A tryptophan on one strand of the ChsH2 C-terminal OB-fold domain-containing protein from Mycobacterium is the landmark of this binding site. The binder is a 65-residue minibinder. All structures and outcomes here come from computation, and no affinity is measured.

Target: MPSEFETELVAEGLFTWPSDEPQLIGSERDGVVSFPARPGDPTVLLHRRGKLWGFTTQEFRPPSPPYDGNDTADTFQPFAIGYVELDGQLFVQSRFTVSDPSQLRIGQEMELRIVPYTTRSDGTEVLTFAFAPVEGNSND

Starting binder: GYYDIYVIKNDDEKYVSSPYAYYNLPYLSLNKEVVDVYEEEIDGKDYIFYELSDGYTLKLEYRER

Backbone model:
């Protein structure tokens, strides 16, 4: 009977996990919030929601390393990346859960998701962070 | 060396996280229009500023480590 494979994180200490409401883990020093967390600096949890500040499309497979997707140049699927402004904290560079940039609008609300990044040859699923559009209607 | 990048608007300054290991994209590829570029020396340190058409300013601070 095959065993269930574990999940792994793309890197330890990037976000709280497992959690019903994961948060990115950054640092704060001298009033400056940064991400990823810096060794030796006090940690701070980052807001789960922010505003889309800018984006572009990664059209070609990124250099590997550090990119570690289970694709080749021929099977690579373009994805959207950009910056989310976390109010009172920082701008976070992230990939987005939508791959079609026409589904993104500057200023729209975005929410943190933890998503599959790759699967290792032994079947282990590796998780990373991304941001997703929140419903298209803004509210108060 | 590398640059720390900050975004400035309305006297608010925020760090720009760029986790280089996963995404290696220069800012200028993000569909932001640059309307001015200038250098300034502050306390003996050189900075580069990019003024954007939407009212944001990027401040680049060179770090030697």
């Amino acid at each position: 009977m095959p065993s269930e494979f574990e999940t792994e994180l793309v890197a330890e200490g990037l976000f709280t996990w497992p959690s019903d409401e994961p948060q990115l883990i950054g640092s704060e020093r001298d009033g400056v919030v940064s991400f990823p967390a810096r060794p030796g600096d006090p940690t701070v949890l980052l807001h789960r929601r922010g505003k889309l500040w800018g984006f572009t499309t990664q059209e070609f497979r990124p250099p590997s390393p550090p990119y570690d997707g289970n694709d080749t140049a021929d099977t690579f699927q373009p994805f959207a990346i950009g910056y989310v402004e976390l109010d009172g904290q920082l701008f976070v560079q992230s990939r987005f859960t939508v791959s079609d940039p026409s589904q993104l609008r500057i200023g729209q609300e975005m929410e943190l998701r933890i998503v599959p990044y790759t699967t290792r040859s032994d079947g282990t699923e590796v998780l990373t962070f991304a941001f997703a559009p929140v419903e298209g209607n803004s509210n108060d | 060396g590398y640059y720390d990048i900050y975004v400035i608007k309305n006297d608010d300054e925020k760090y720009v996280s760029s986790p280089y290991a996963y995404y290696n994209l220069p800012y200028l590829s993000l569909n932001k229009e640059v309307v001015d570029v200038y250098e300034e020396e502050i306390d003996g340190k050189d900075y580069i500023f990019y003024e954007l058409s939407d009212g944001y300013t990027l401040k680049l601070e060179y770090r030697e480590r």

At the start, binder V7, K32, L52 and Y56 gather around that tryptophan, target W53. Binder Y15 and S17 form backbone hydrogen bonds with target F91, and binder K14 forms a salt bridge with target E85. Each candidate edits the baseline, the best binder so far.

What is the expected binding outcome of K14->S + Y23->L + K32->M?

Result: Likely far weaker than the baseline. No reliable bound arrangement emerges. The edits remove the lysine paired with target E85, the lysine that hydrogen-bonds to target W53, and a tyrosine that only grazes the target. Their effects cannot be separated.

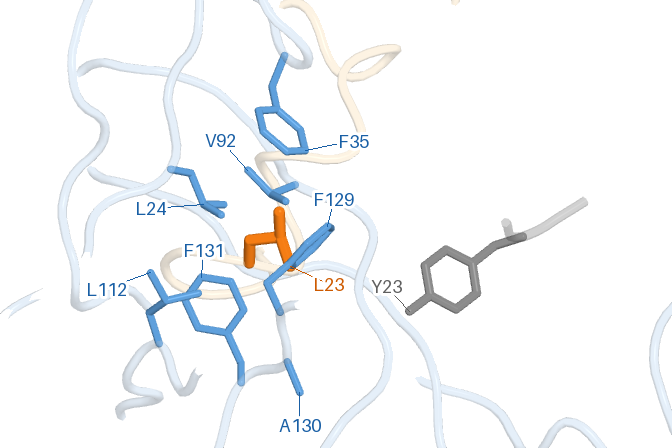
Y23->L, overlaid on the earlier pose near target F35, V92 and F129, with the old side chain gray, the new one orange and the target blue. The close-ups each come from a single predicted structure, whose polar contacts are dashed; the discussion ignores those that don't recur across predictions.

Would the binder bind better or worse after L25->S?

Result: Better, by prediction, and the edit is kept. The loop leucine rests on target I81, whereas serine finds no lasting partner. However, binder S18 gains a backbone hydrogen bond with target F35, so the loop may settle more favorably.

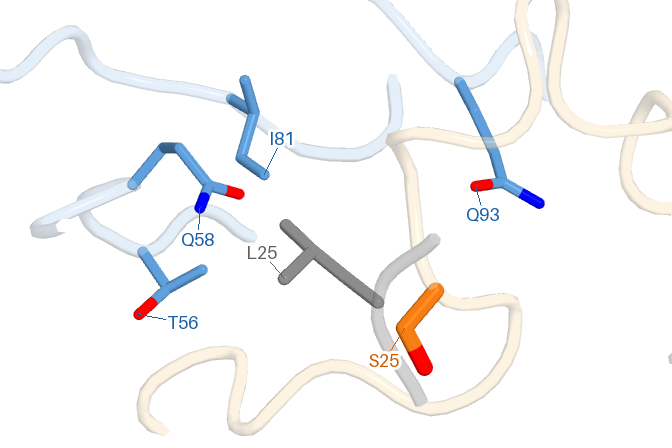
L25->S beside target T56, Q58, I81 and Q93.

Does K32->A push affinity up or down?

Result: Sharply down, in the model, with no dependable pose. This loop lysine packs against target W53 and hydrogen-bonds to its backbone. Alanine has neither the long chain nor the amino group, which probably costs the binder an anchor.

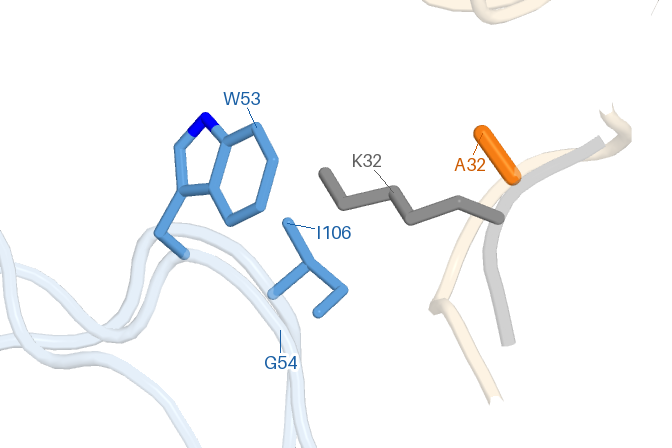
K32->A, overlaid on the earlier pose near target W53, G54 and I106.

How is I5->S expected to compare with the baseline?

Result: Likely much impaired. This first-strand isoleucine only brushes target Y83, so direct contact explains little. Binder S18 loses its bond to target F35 and binder L58 leaves target W53, despite gains elsewhere. Isoleucine may support the binder's own fold.

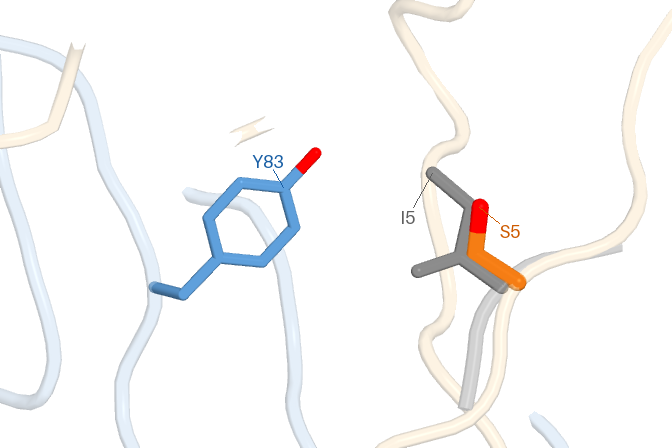
I5->S near target Y83.

Would binding be stronger or weaker with N10->D + P19->V + Y23->F?

Result: Far weaker, the prediction says, and the binder's placement becomes uncertain. None of these loop residues does more than graze the target in this baseline, so the contacts leave the loss unexplained.

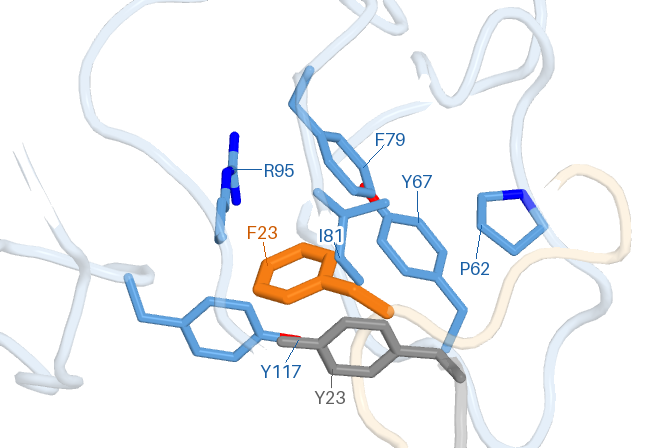
Y23->F among target P62, Y67, F79, R95 and Y117.

Which way does K14->I + L28->H move affinity?

Result: Far down, as modelled, with no convincing complex. Binder K14, on the second strand, lies along target G88 to F91, while binder L28 has no regular partner. Shorter, branched isoleucine may fit that stretch poorly, though the histidine could also be responsible.

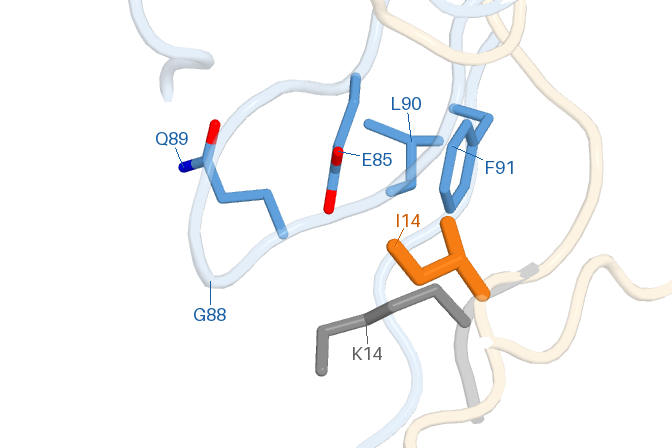
K14->I, overlaid on the earlier pose near target E85 and G88 to F91.

What should be expected of L30->R + K32->S + L58->M?

Result: Binding is likely much impaired, and no trustworthy pose is found. All the replaced residues touch target W53, and the loop residue L30 also covers target G54, F55 and Y83. Arginine may suit that aromatic patch badly, but losing binder K32 could suffice.

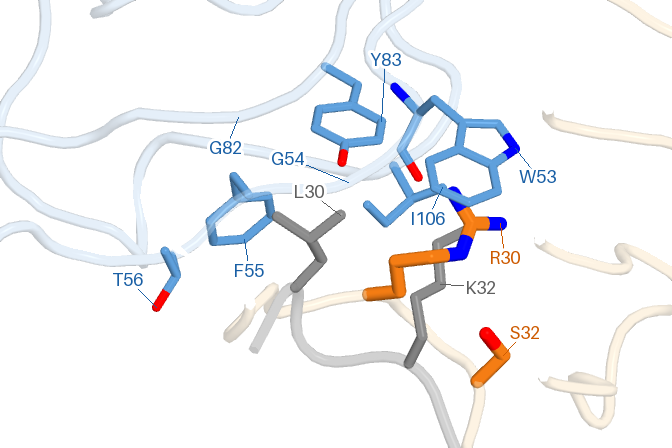
L30->R + K32->S, overlaid on the earlier pose near target W53, F55 and Y83.

Would the binder do better or worse with Y15->F + L30->H + K32->G?

Result: Much worse, by prediction, with no settled binding position. Phenylalanine lacks the hydroxyl with which binder Y15 can bond to target R38, histidine brings polarity to the aromatic patch, and glycine removes the side chain lying on target W53. Blame cannot be apportioned.

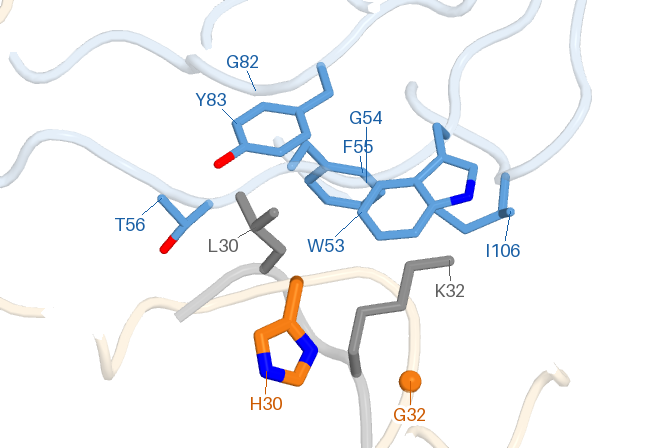
L30->H + K32->G, overlaid on the earlier pose near target W53, F55 and Y83.

Does Y15->F + Y20->I + S29->R raise or lower affinity?

Result: It raises predicted affinity, and all three edits carry forward. Binder F15 gives up the bond to target R38 but keeps its contacts with target S34 and F91. In the loop, I20 trades target V10 and A11 for F129 while staying on L14. Binder R29 keeps the backbone bond to target T56, packs against it and reaches the backbone of T57. These additions may help, but no edit is isolated.

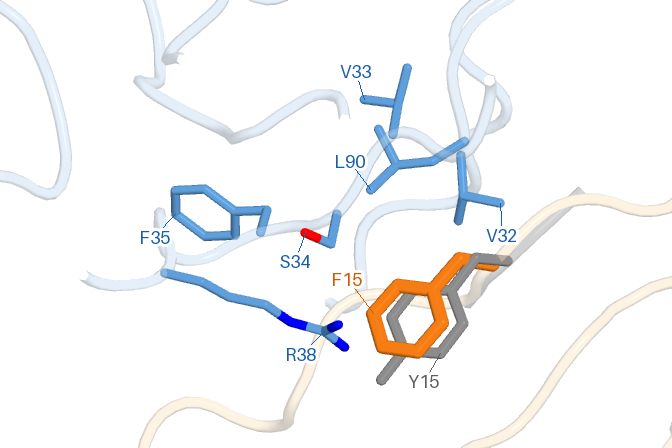
Y15->F beside target V32, S34 and R38.

What is the expected effect of F15->V on binding?

Result: Likely comparable to the baseline, which stays. Valine loses the packing on target S34 but preserves the backbone bond with target F91. An aromatic ring seems dispensable at this strand position.

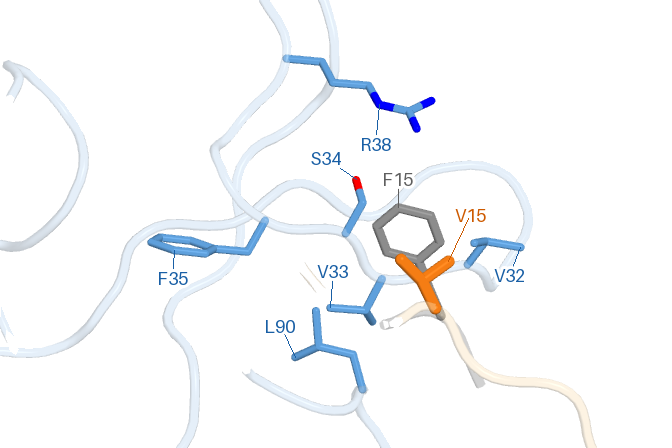
F15->V beside target V32, S34 and R38.

Would binding improve or decline after F15->K + S25->I?

Result: It is predicted to improve, and this becomes the baseline. Binder K15 keeps the bond to target F91 and packs on target V32, though near the like charge of target R38. Binder S25 only hydrogen-bonds to target Q93, whereas I25 packs across target I81, G82, Y83 and Q93, with backbone bonds to Y83 and Q93. That broader fit plausibly helps, although the credit may be shared.

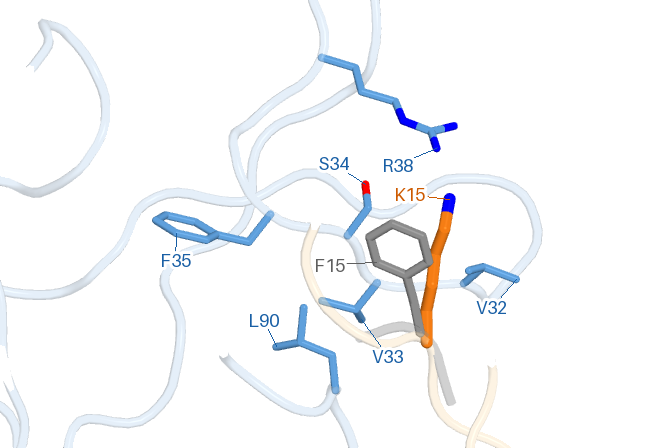
F15->K beside target V32, S34 and R38.

Does I25->L send affinity up or down?

Result: Down, in the model. Leucine retains the backbone bonds and most of the packing, but no longer packs on target Q93, and binder Y23 loses its hydrogen bond to target T128. Both side chains are hydrophobic and equal in size, so isoleucine's branching near the backbone probably fits better.

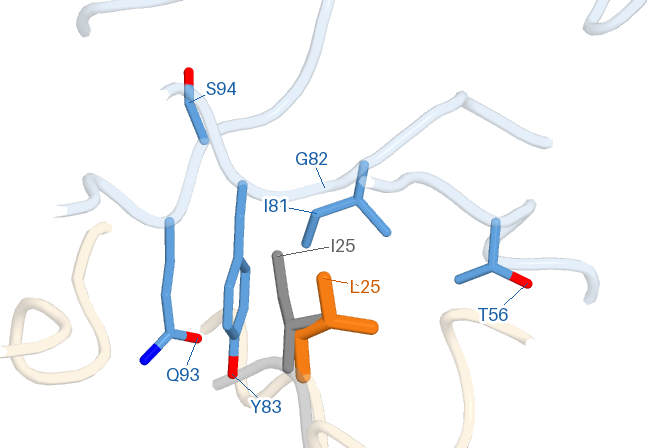
I25->L among target I81, G82, Y83 and Q93.

How is binding expected to respond to Y6->H + V16->F?

Result: It is likely far weaker. Binder Y6, on the first strand, hardly meets target V32, and histidine makes no lasting contact. Binder V16 sits on target Y83 and Q93, while phenylalanine shifts to Y83, W53 and F91. Binder V7 loses target W53, suggesting that the ring crowds its neighbors, though histidine may contribute.

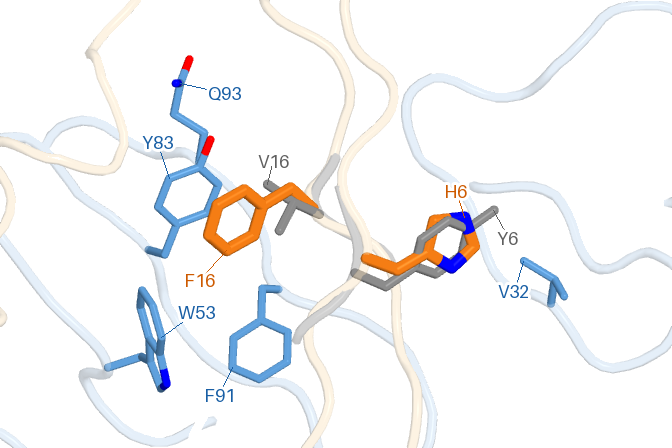
V16->F + Y6->H near target V32, W53, Y83, F91 and Q93.

Would the binder hold better or worse after Y22->D + Y23->G + R29->L?

Result: Far worse, as computed. Binder Y22 packs among target Y67, F79 and Y117, and aspartate keeps only Y67. Binder Y23 now lies on target S94, R95 and F129 and hydrogen-bonds to T128 and the F129 backbone, while glycine merely skims target P66. Leucine loses the bonds of binder R29 to target T56, T57 and Q58. Any of these loop losses could matter.

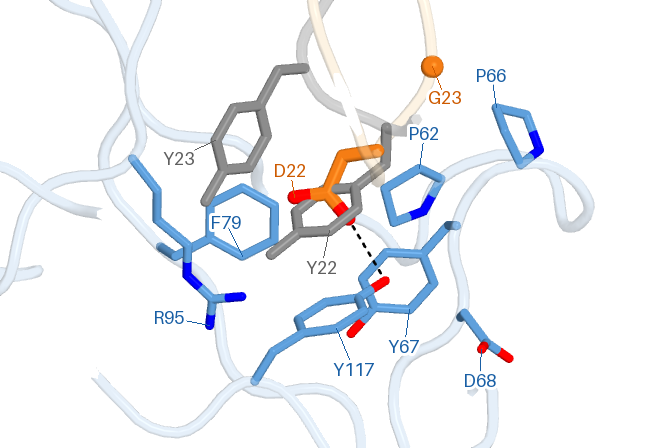
Y22->D + Y23->G near target P66, Y67, F79, R95 and Y117.

In which direction does Y23->K shift affinity?

Result: Down, by prediction. Lysine abandons the tyrosine's contacts and rests on target P66, while binder I25 loses its hold on target Y83. A ring tipped with a hydroxyl probably suits this spot better than a flexible positive chain near target R95.

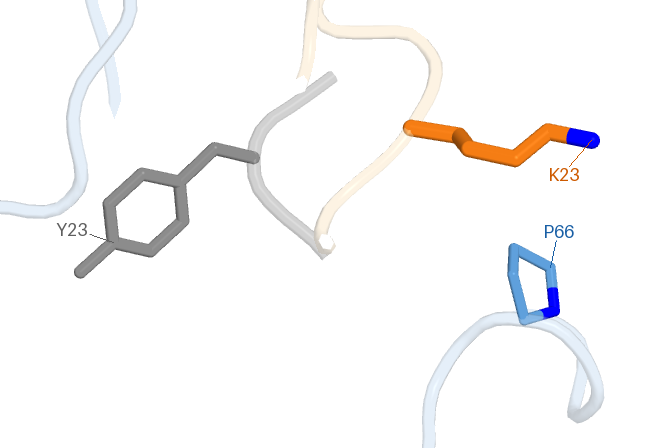
Y23->K near target P66, with the old binder overlaid on the new pose.

What binding outcome is expected from K15->M?

Result: Likely impaired. Methionine removes the like-charge pairing, packs on target V32, S34 and R38, and keeps the bond to target F91, so local contacts do not explain the decline. Elsewhere, packing is lost between binder K14 and target E85, binder Y22 and target Y67, and binder R29 and target T56.

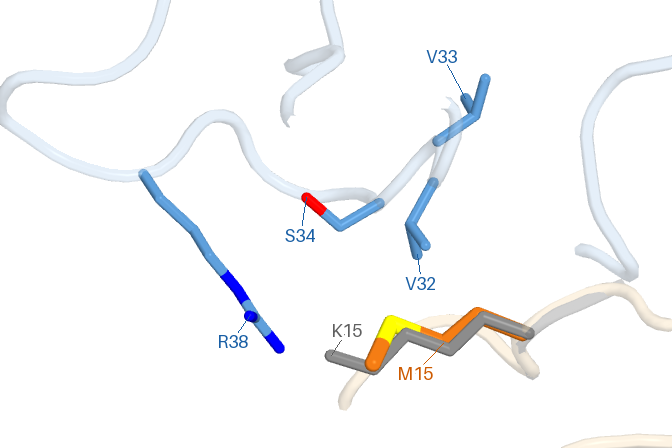
K15->M beside target V32, S34 and R38.

The best design overall carries Y15->K + Y20->I + L25->I + S29->R. It is predicted to bind far better than the start, with a confidently modelled interface.

Final binder: GYYDIYVIKNDDEKKVSSPIAYYNIPYLRLNKEVVDVYEEEIDGKDYIFYELSDGYTLKLEYRER

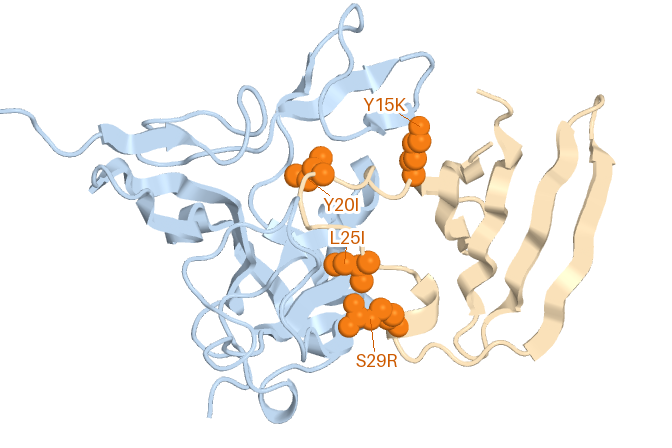
The final complex, with the target pale blue, the binder pale orange and the side chains that differ from the start as orange spheres.

The predictions favor a binder that surrounds target W53 with lysine at position 32, supported by hydrophobic V7, L30, L52 and Y56. They also favor backbone pairing of binder positions 15 and 17 with target F91, and of 18 with target F35. At 15, lysine does better than methionine despite the nearby target R38.

In the binder's long loop, the modelled preferences are isoleucine at 25 over target I81 to Y83, and tyrosine at 23 against target R95, T128 and F129. Support for binder K14 by target E85, compact V16, hydrophobic I20, aromatic Y22 and hydrogen-bonding R29 comes only from combined edits and their contacts.

The predictions argue against shortening binder K32, placing lysine at 23, or putting serine at 5, even though I5 hardly touches the target. Bulk at 16 and polar residues at 30 are also suspect, though neither is tested alone.